# Tuning an antibody Fv against NinG

A leucine in one loop of NinG is touched by both chains of the antibody Fv studied here. The site around it combines loop backbone, charged side chains and parts of nearby helices. Every structure and binding outcome below is a prediction from modelled complexes, with nothing measured.

NinG target: MKRITQREALDLGLTRFYTGKKCIHGHDSERYTLSGECVQCNNERARRQAKLRSEKMKAARMAREAA

Starting Fv: VH: QVQLVQSGAEVKKPGSSVKVSCKASGGIFSNLVLGWVRQAPGQGLEWVGSVLISRGTTNYARKFQGRVTITADKSSNIAYMELTSLRFEDTAVYYCARVFVSIDPSTGALIGQRLGVWGQGTTVTVSS VL: QSALTQPPSASGSPGQSVTISCTGTYNDVGFSNDVSWYQQHAGKVPKLMIFEVNPRLSGVPDRFSGSKSGNTASLTVSGLQAEDEADYYCSSSEVLLNQIVFGGGTKLTVL

Modelled complex:
């Protein structure tokens, strides 16, 4: 991936940039220009949130059925 | 970061035209994509159109095609939206906003856009 | 071009969670991951909160989260606070016309 700084991406109006350095969680990933967050970190958080929502819905259904 | 400052409120008669300005600072003007969004009183957001300033390329929502012209003056860092043949239903707050884009790196295609920086809005009132 | 459907209103008590839906078609919400959410307090300009379905802008609290399933995107506000009372708009790209389309907006009331 071509290296682009956050400032260069802001100047160009691009939503992602790439530093060539790993994030604090070890991902070699682009970052979102508007937050600085690693794209891979965001994707992992989104998957975890989706799993937790699914587990909450399952638990609520089981609680209703046990009543 | 880019700041967008718009021209002041306008009161217009039906059948006339209005030209709203949007001055950009704090960035590179020729790199901007500027969009225009309006909001009638008590109503939702409505896309008007945009300009890719580097090329002067415009994209207008179908509803406004033929009545809207979006331009940019690179020497002054000011973009303009002109709406002609005004009607009472054109009464709204008109916003300019900076578009941030997602590009498919393999094809160069535009795959996303959103409005990350907004002007303060310009109230346009159409009354007789 | 197609409009996105949002409920006109939503409400919740402080500390609760509220979910606002945004339903489009395959050619907008279904096709792309280009869904954004804007917050607008009364008398103020809109502010981008979430883009590309789920990433948040800097400064947006993590109690705001976005998701998408099929042709429906959702904004969930957990731990509801009084300052969350505002209008919320979704947007997407319409793939055939390369245009931004907005939802009709949802007025969120904190009870």
């Amino acid at each position: 991936m071509k290296r682009i700084t956050q400032r260069e991406a802001l100047d160009l109006g691009l939503t992602r940039f790439y530093t060539g350095k790993k994030c604090i969680h070890g991902h070699d990933s682009e970052r979102y220009t508007l937050s600085g967050e690693c794209v891979q970190c965001n994707n992992e958080r989104a998957r975890r949130q989706a799993k937790l929502r699914s587990e909450k819905m399952k638990a609520a259904r089981m609680a209703r059925e046990a009543a | 970061q880019v700041q967008l400052v718009q021209s002041g409120a306008e009161v217009k008669k039906p059948g006339s035209s209005v030209k709203v300005s949007c001055k950009a600072s704090g960035g590179i003007f020729s790199n901007l994509v500027l969009g225009w969004v309006r909001q009638a009183p008590g109503q939702g957001l409505e896309w008007v159109g945009s300009v890719l300033i580097s090329r002067g390329t415009t994209n207008y929502a179908r509803k406004f095609q033929g009545r809207v012209t979006i331009t940019a003056d690179k020497s002054s860092n000011i973009a303009y939206m002109e709406l002609t043949s005004l009607r009472f239903e054109d009464t709204a707050v008109y916003y300019c906003a900076r578009v941030f884009v997602s590009i498919d790196p393999s094809t160069g295609a535009l795959i996303g856009q959103r409005l990350g920086v907004w002007g303060q809005g310009t109230t346009v009132t159409v009354s007789s | 071009q197609s409009a996105l459907t949002q409920p006109p209103s939503a409400s919740g008590s402080p500390g609760q969670s509220v979910t606002i839906s945004c339903t489009g078609t395959y050619n907008d919400v279904g096709f792309s991951n280009d869904v954004s959410w804007y917050q607008q307090h009364a008398g103020k300009v809109p502010k981008l909160m979430i883009f590309e379905v789920n990433p948040r802008l800097s400064g947006v609290p993590d109690r705001f989260s976005g998701s998408k399933s099929g042709n429906t995107a959702s904004l969930t506000v957990s731990g509801l606070q009084a300052e969350d009372e505002a209008d919320y708009y979704c947007s997407s790209s319409e793939v055939l016309l390369n245009q931004i389309v907005f939802g009709g907006g949802t007025k969120l009331t904190v009870l």

Numbering runs sequentially along each chain, following no antibody scheme. At the start, the heavy chain covers the target stretch from Leu10 to Thr15 with CDR-H1 and CDR-H3. Light CDR-L2 faces target Arg16, Tyr32 and Asn42, and the chains share that leucine, target Leu34.

## Heavy Val101→Thr and Arg114→Leu

What happens when CDR-H3 takes Val101→Thr and Arg114→Leu together? Predicted binding is stronger, and this variant becomes the current lead. Heavy Thr101 keeps valine's backbone hydrogen bonds to target Gly13 and Thr15. Heavy Leu114 rests against target Thr15, as arginine did, but also reaches target Leu34, while light Glu52 gains a hydrogen bond to target Thr15. Leucine against leucine is a plausible benefit, though neither change can take the credit alone.

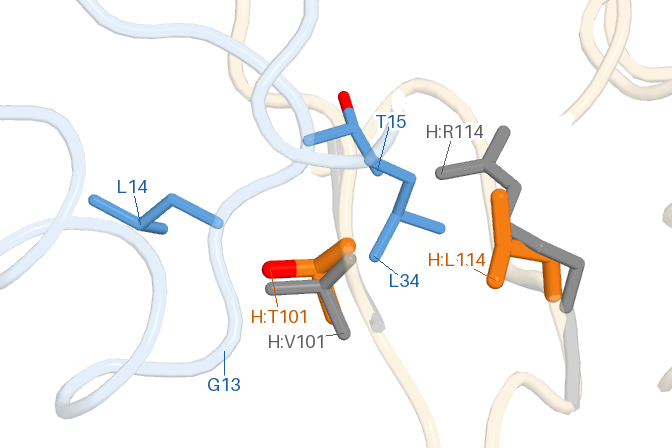
Heavy Val101→Thr and Arg114→Leu, with old side chains gray, new ones orange, and target Gly13, Thr15 and Leu34 blue. These views use one predicted model apiece and draw its polar contacts as dashes; the text follows the consensus of the predictions, so the two can differ.

## Light Glu52→Tyr

How does CDR-L2 respond to Glu52→Tyr? The variant is far less likely to bind, by the model. Light Glu52 forms a salt bridge with target Arg16 and a hydrogen bond with target Thr15. Tyrosine has no charge to offer the arginine, a likely cost, but the modelled complex is too uncertain to show its contacts.

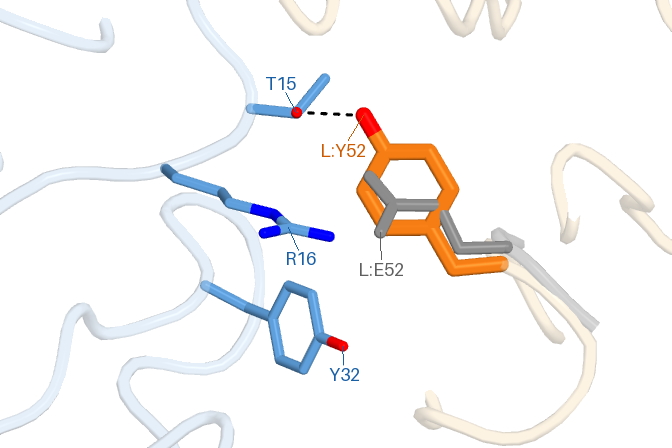
Light Glu52→Tyr beside target Thr15, Arg16 and Tyr32.

## Heavy Thr101→Asn and Leu114→Phe

What do heavy Thr101→Asn and Leu114→Phe do as a pair? They are predicted to be harmless but no real help, so the current lead stays. Heavy Phe114 covers target Thr15 and Leu34 as leucine did, and light Phe51 also reaches that Leu34. Heavy Asn101, however, only grazes target Gly13 and Thr15, and heavy Ser102 loses its bond to the latter. Added packing may offset the missing hydrogen bonds.

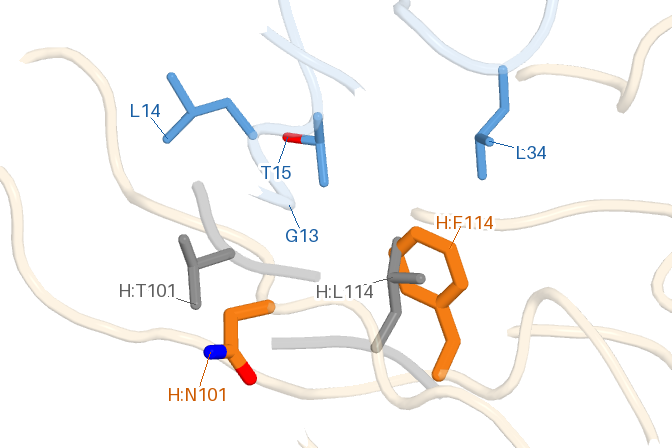
Heavy Thr101→Asn and Leu114→Phe near target Gly13, Thr15 and Leu34.

## Heavy Thr101→Ile and Leu114→Tyr

And if the heavy changes are Thr101→Ile and Leu114→Tyr? Predicted binding is much weaker. The current lead's backbone bonds to target Gly13 and Thr15 and its packing against target Leu34 give way to a complex that cannot be placed reliably. The contacts therefore cannot say which change is responsible.

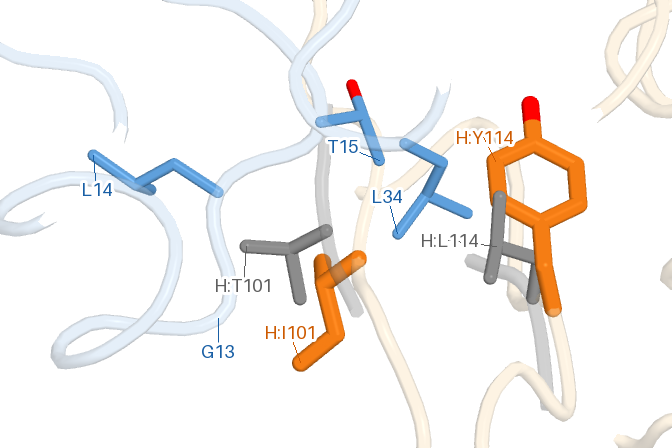
Heavy Thr101→Ile and Leu114→Tyr near target Gly13, Thr15 and Leu34.

## Heavy Phe100→Leu

What follows from Phe100→Leu in CDR-H3? This variant is inferior by the score. Heavy Phe100 spans target Leu10, Gly13 and Leu34, whereas leucine touches only the last two. The smaller side chain seems to lack the reach, and a new contact between light Phe51 and target Leu34 does not compensate.

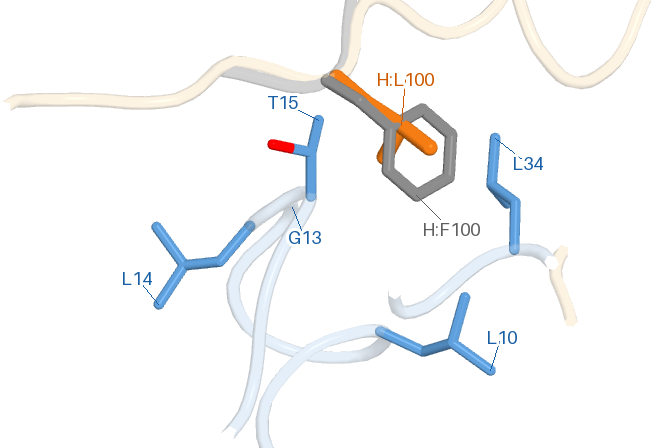
Heavy Phe100→Leu among target Leu10, Gly13 and Leu34.

## Heavy Thr101→Lys

How does a long, charged side chain fare in heavy Thr101→Lys? The change is predicted to be helpful and joins the current lead. Lysine makes the same backbone hydrogen bonds to target Gly13 and Thr15 as threonine, so the contacts do not explain the gain.

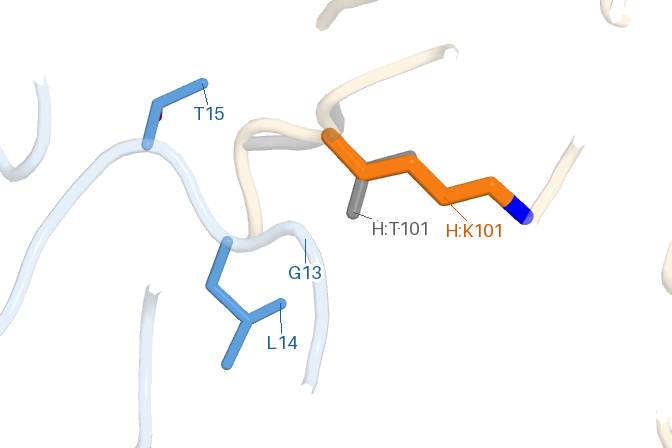
Heavy Thr101→Lys alongside target Gly13, Leu14 and Thr15.

## Heavy Phe100→Leu beside Lys101

With lysine now next door, what does heavy Phe100→Leu do? Predicted binding is again weaker. Contact with target Leu10 disappears as before, while light Phe51 picks up target Leu34. The preference for phenylalanine holds with either neighbour.

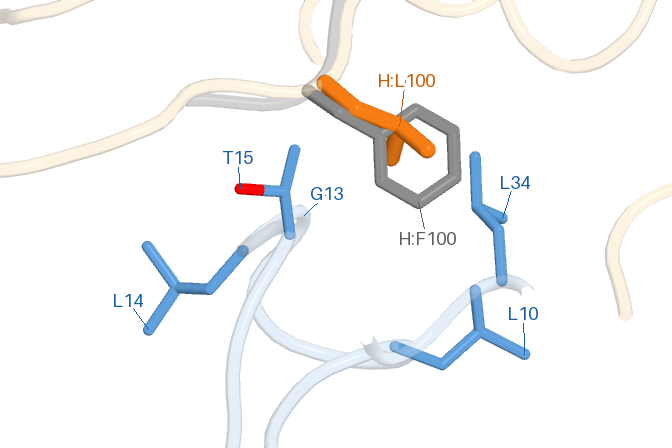
Heavy Phe100→Leu with target Leu10, Gly13 and Leu34.

## Heavy Pro105→Lys

What about Pro105→Lys, further along CDR-H3? Predicted binding is about the same, and the current lead keeps proline. Heavy Pro105 only skims target Met1 and Glu30, while lysine lies against that glutamate and forms a salt bridge. A charge pair at the rim of the site may gain little over contact with water.

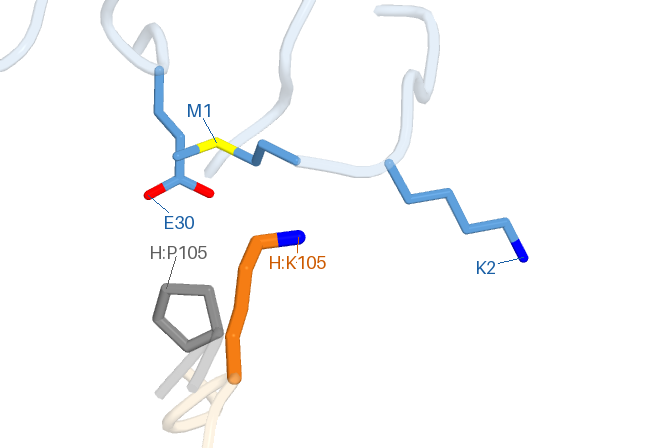
Heavy Pro105→Lys near target Met1, Lys2 and Glu30.

## Light Glu52→Tyr with heavy Lys101 in place

How does light Glu52→Tyr fare on the current lead? It is far inferior by the score. Here the tyrosine can be placed, and it merely brushes target Arg16 and Tyr32. Both the salt bridge to target Arg16 and the hydrogen bond to target Thr15 are gone, suggesting that this spot needs glutamate's carboxylate.

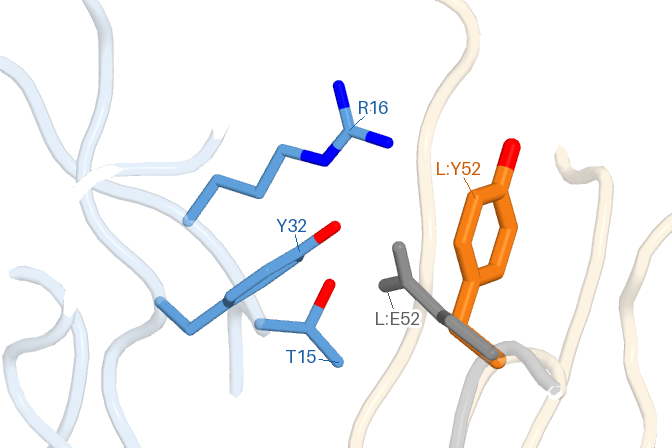
Light Glu52→Tyr facing target Thr15, Arg16 and Tyr32.

## Heavy Phe100→Tyr

What does an added hydroxyl do in heavy Phe100→Tyr? It is predicted to be harmful. The ring still meets target Gly13 and Leu34 but loses target Leu10, as leucine did. The polar group may shift the ring on this largely nonpolar patch.

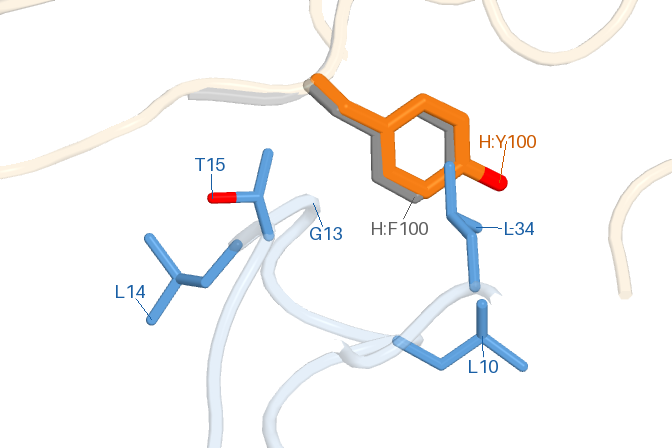
Heavy Phe100→Tyr among target Leu10, Gly13 and Leu34.

## Heavy Phe100→Trp and light Arg56→Asn

What comes of pairing heavy Phe100→Trp with light Arg56→Asn? Predicted binding is far weaker. Tryptophan keeps phenylalanine's contacts and adds target Leu14, Thr15 and Thr33, while asparagine removes a positive charge near target Arg45 and makes only glancing contact. Yet heavy Asn31 loses its hydrogen bond to target Asp11, and light Asn54 and Pro55 both let go of target Asn42. The larger ring may displace the Fv, but the two changes cannot be separated.

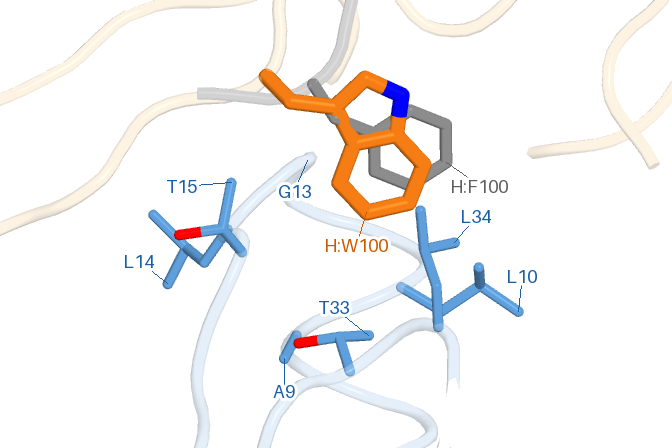
Heavy Phe100→Trp with target Leu10, Gly13, Leu14, Thr15, Thr33 and Leu34.

## Light Asn54→Glu

How does Asn54→Glu affect CDR-L2? The variant is less likely to bind, by the model. Light Asn54 hydrogen-bonds to target Asn42, whereas glutamate leans on target Ala46. Trading a polar partner for a methyl group probably suits a charged side chain poorly.

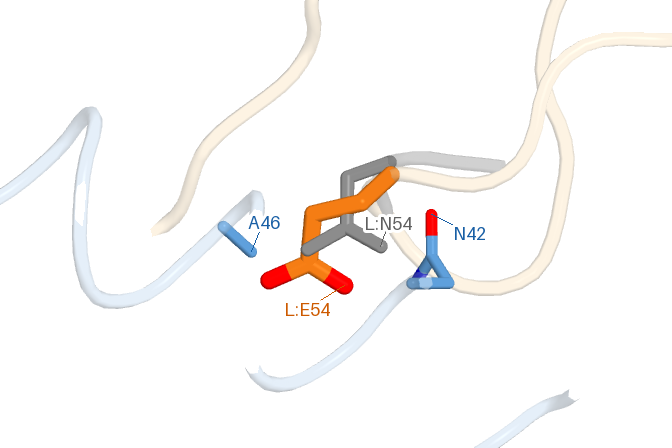
Light Asn54→Glu beside target Asn42 and Ala46.

## Light Pro55→Thr and Ser58→Gly

What if the same loop takes light Pro55→Thr and Ser58→Gly? The pair is predicted to be very harmful. Threonine keeps proline's contact with target Tyr32 and swaps packing for a hydrogen bond at target Asn42, and glycine retains serine's backbone bond to target Leu34. These contacts do not explain the loss, though either change could make the loop more flexible.

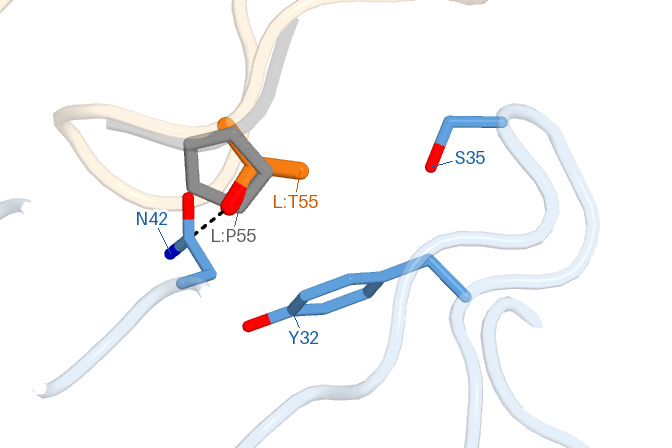
Light Pro55→Thr near target Tyr32, Ser35 and Asn42.

## Heavy Phe100→Glu and light Arg56→Leu

Where do heavy Phe100→Glu and light Arg56→Leu take the design? It is far less likely to bind, by the model, and neither new side chain can be placed reliably. Leucine removes the like charge near target Arg45, but glutamate puts a charge where the ring met target Leu10 and Leu34. That mismatch is a plausible cause, although this variant does not isolate it.

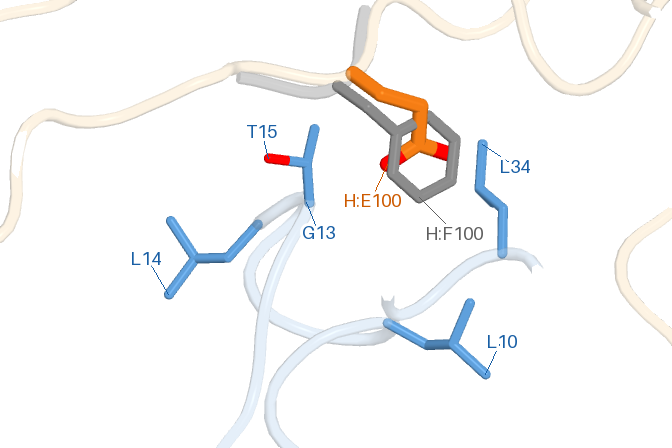
Heavy Phe100→Glu among target Leu10, Gly13 and Leu34.

## Heavy Asn31→Met

What does Asn31→Met do in CDR-H1? Predicted binding hardly moves, so the current lead stays. Heavy Asn31 hydrogen-bonds to the backbone of target Asp11, and methionine rests against that residue instead, apparently an even trade.

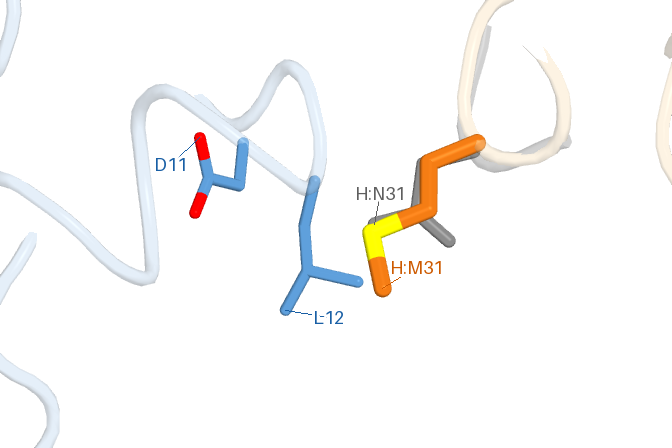
Heavy Asn31→Met beside target Asp11 and Leu12.

## Light Leu57→Pro

How does CDR-L2 take Leu57→Pro? This variant is superior by the score and becomes the current lead. Light Leu57 sits against target Leu34, while proline only grazes target Leu34 and Ser35. However, light Phe51 now reaches that leucine, and light Ser58 adds a hydrogen bond to its backbone. Proline may hold the loop in a shape that serves its neighbours.

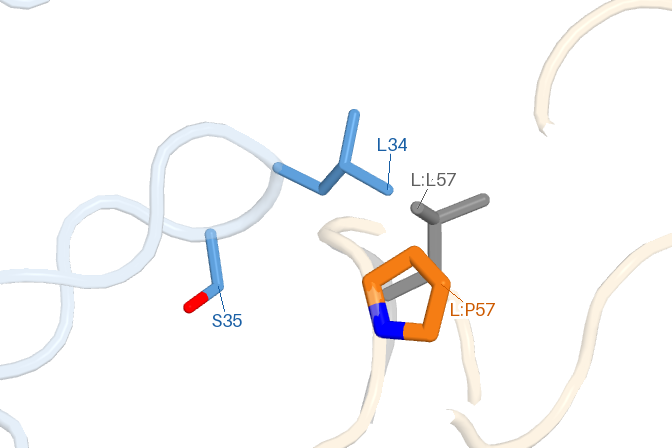
Light Leu57→Pro near target Leu34 and Ser35.

## What NinG wants from a binder

The best design carries heavy Val101→Lys, heavy Arg114→Leu and light Leu57→Pro. Its predicted binding is far stronger than the starting Fv's, and its interface is modelled with confidence.

Final Fv: VH: QVQLVQSGAEVKKPGSSVKVSCKASGGIFSNLVLGWVRQAPGQGLEWVGSVLISRGTTNYARKFQGRVTITADKSSNIAYMELTSLRFEDTAVYYCARVFKSIDPSTGALIGQLLGVWGQGTTVTVSS VL: QSALTQPPSASGSPGQSVTISCTGTYNDVGFSNDVSWYQQHAGKVPKLMIFEVNPRPSGVPDRFSGSKSGNTASLTVSGLQAEDEADYYCSSSEVLLNQIVFGGGTKLTVL

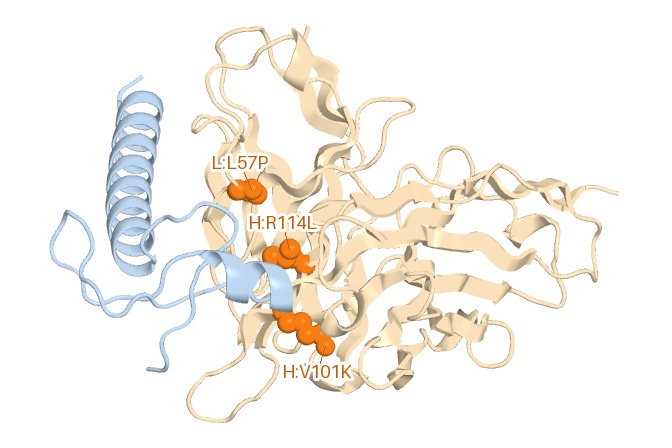
The final complex, with NinG pale blue, the Fv pale orange, and side chains that differ from the start as orange spheres.

The predictions favor phenylalanine at heavy 100, bridging target Leu10 and Leu34, and glutamate at light 52, paired with target Arg16. They favor lysine at heavy 101, whose backbone bonds to target Gly13 and Thr15. A nonpolar side chain at heavy 114 appears to suit target Leu34, though it is never tested alone. In CDR-L2, they prefer light Asn54 for its bond to target Asn42 and proline at light 57, with light Pro55 and Ser58 retained. Heavy 31 and 105 tolerate the changes tried but gain nothing.

By the model, the things to avoid are a smaller or more polar residue at heavy 100, losing the charge at light 52, and glutamate at light 54. The paired changes also urge caution with tryptophan at heavy 100, isoleucine at heavy 101 alongside tyrosine at heavy 114, replacing light Arg56, and loosening CDR-L2.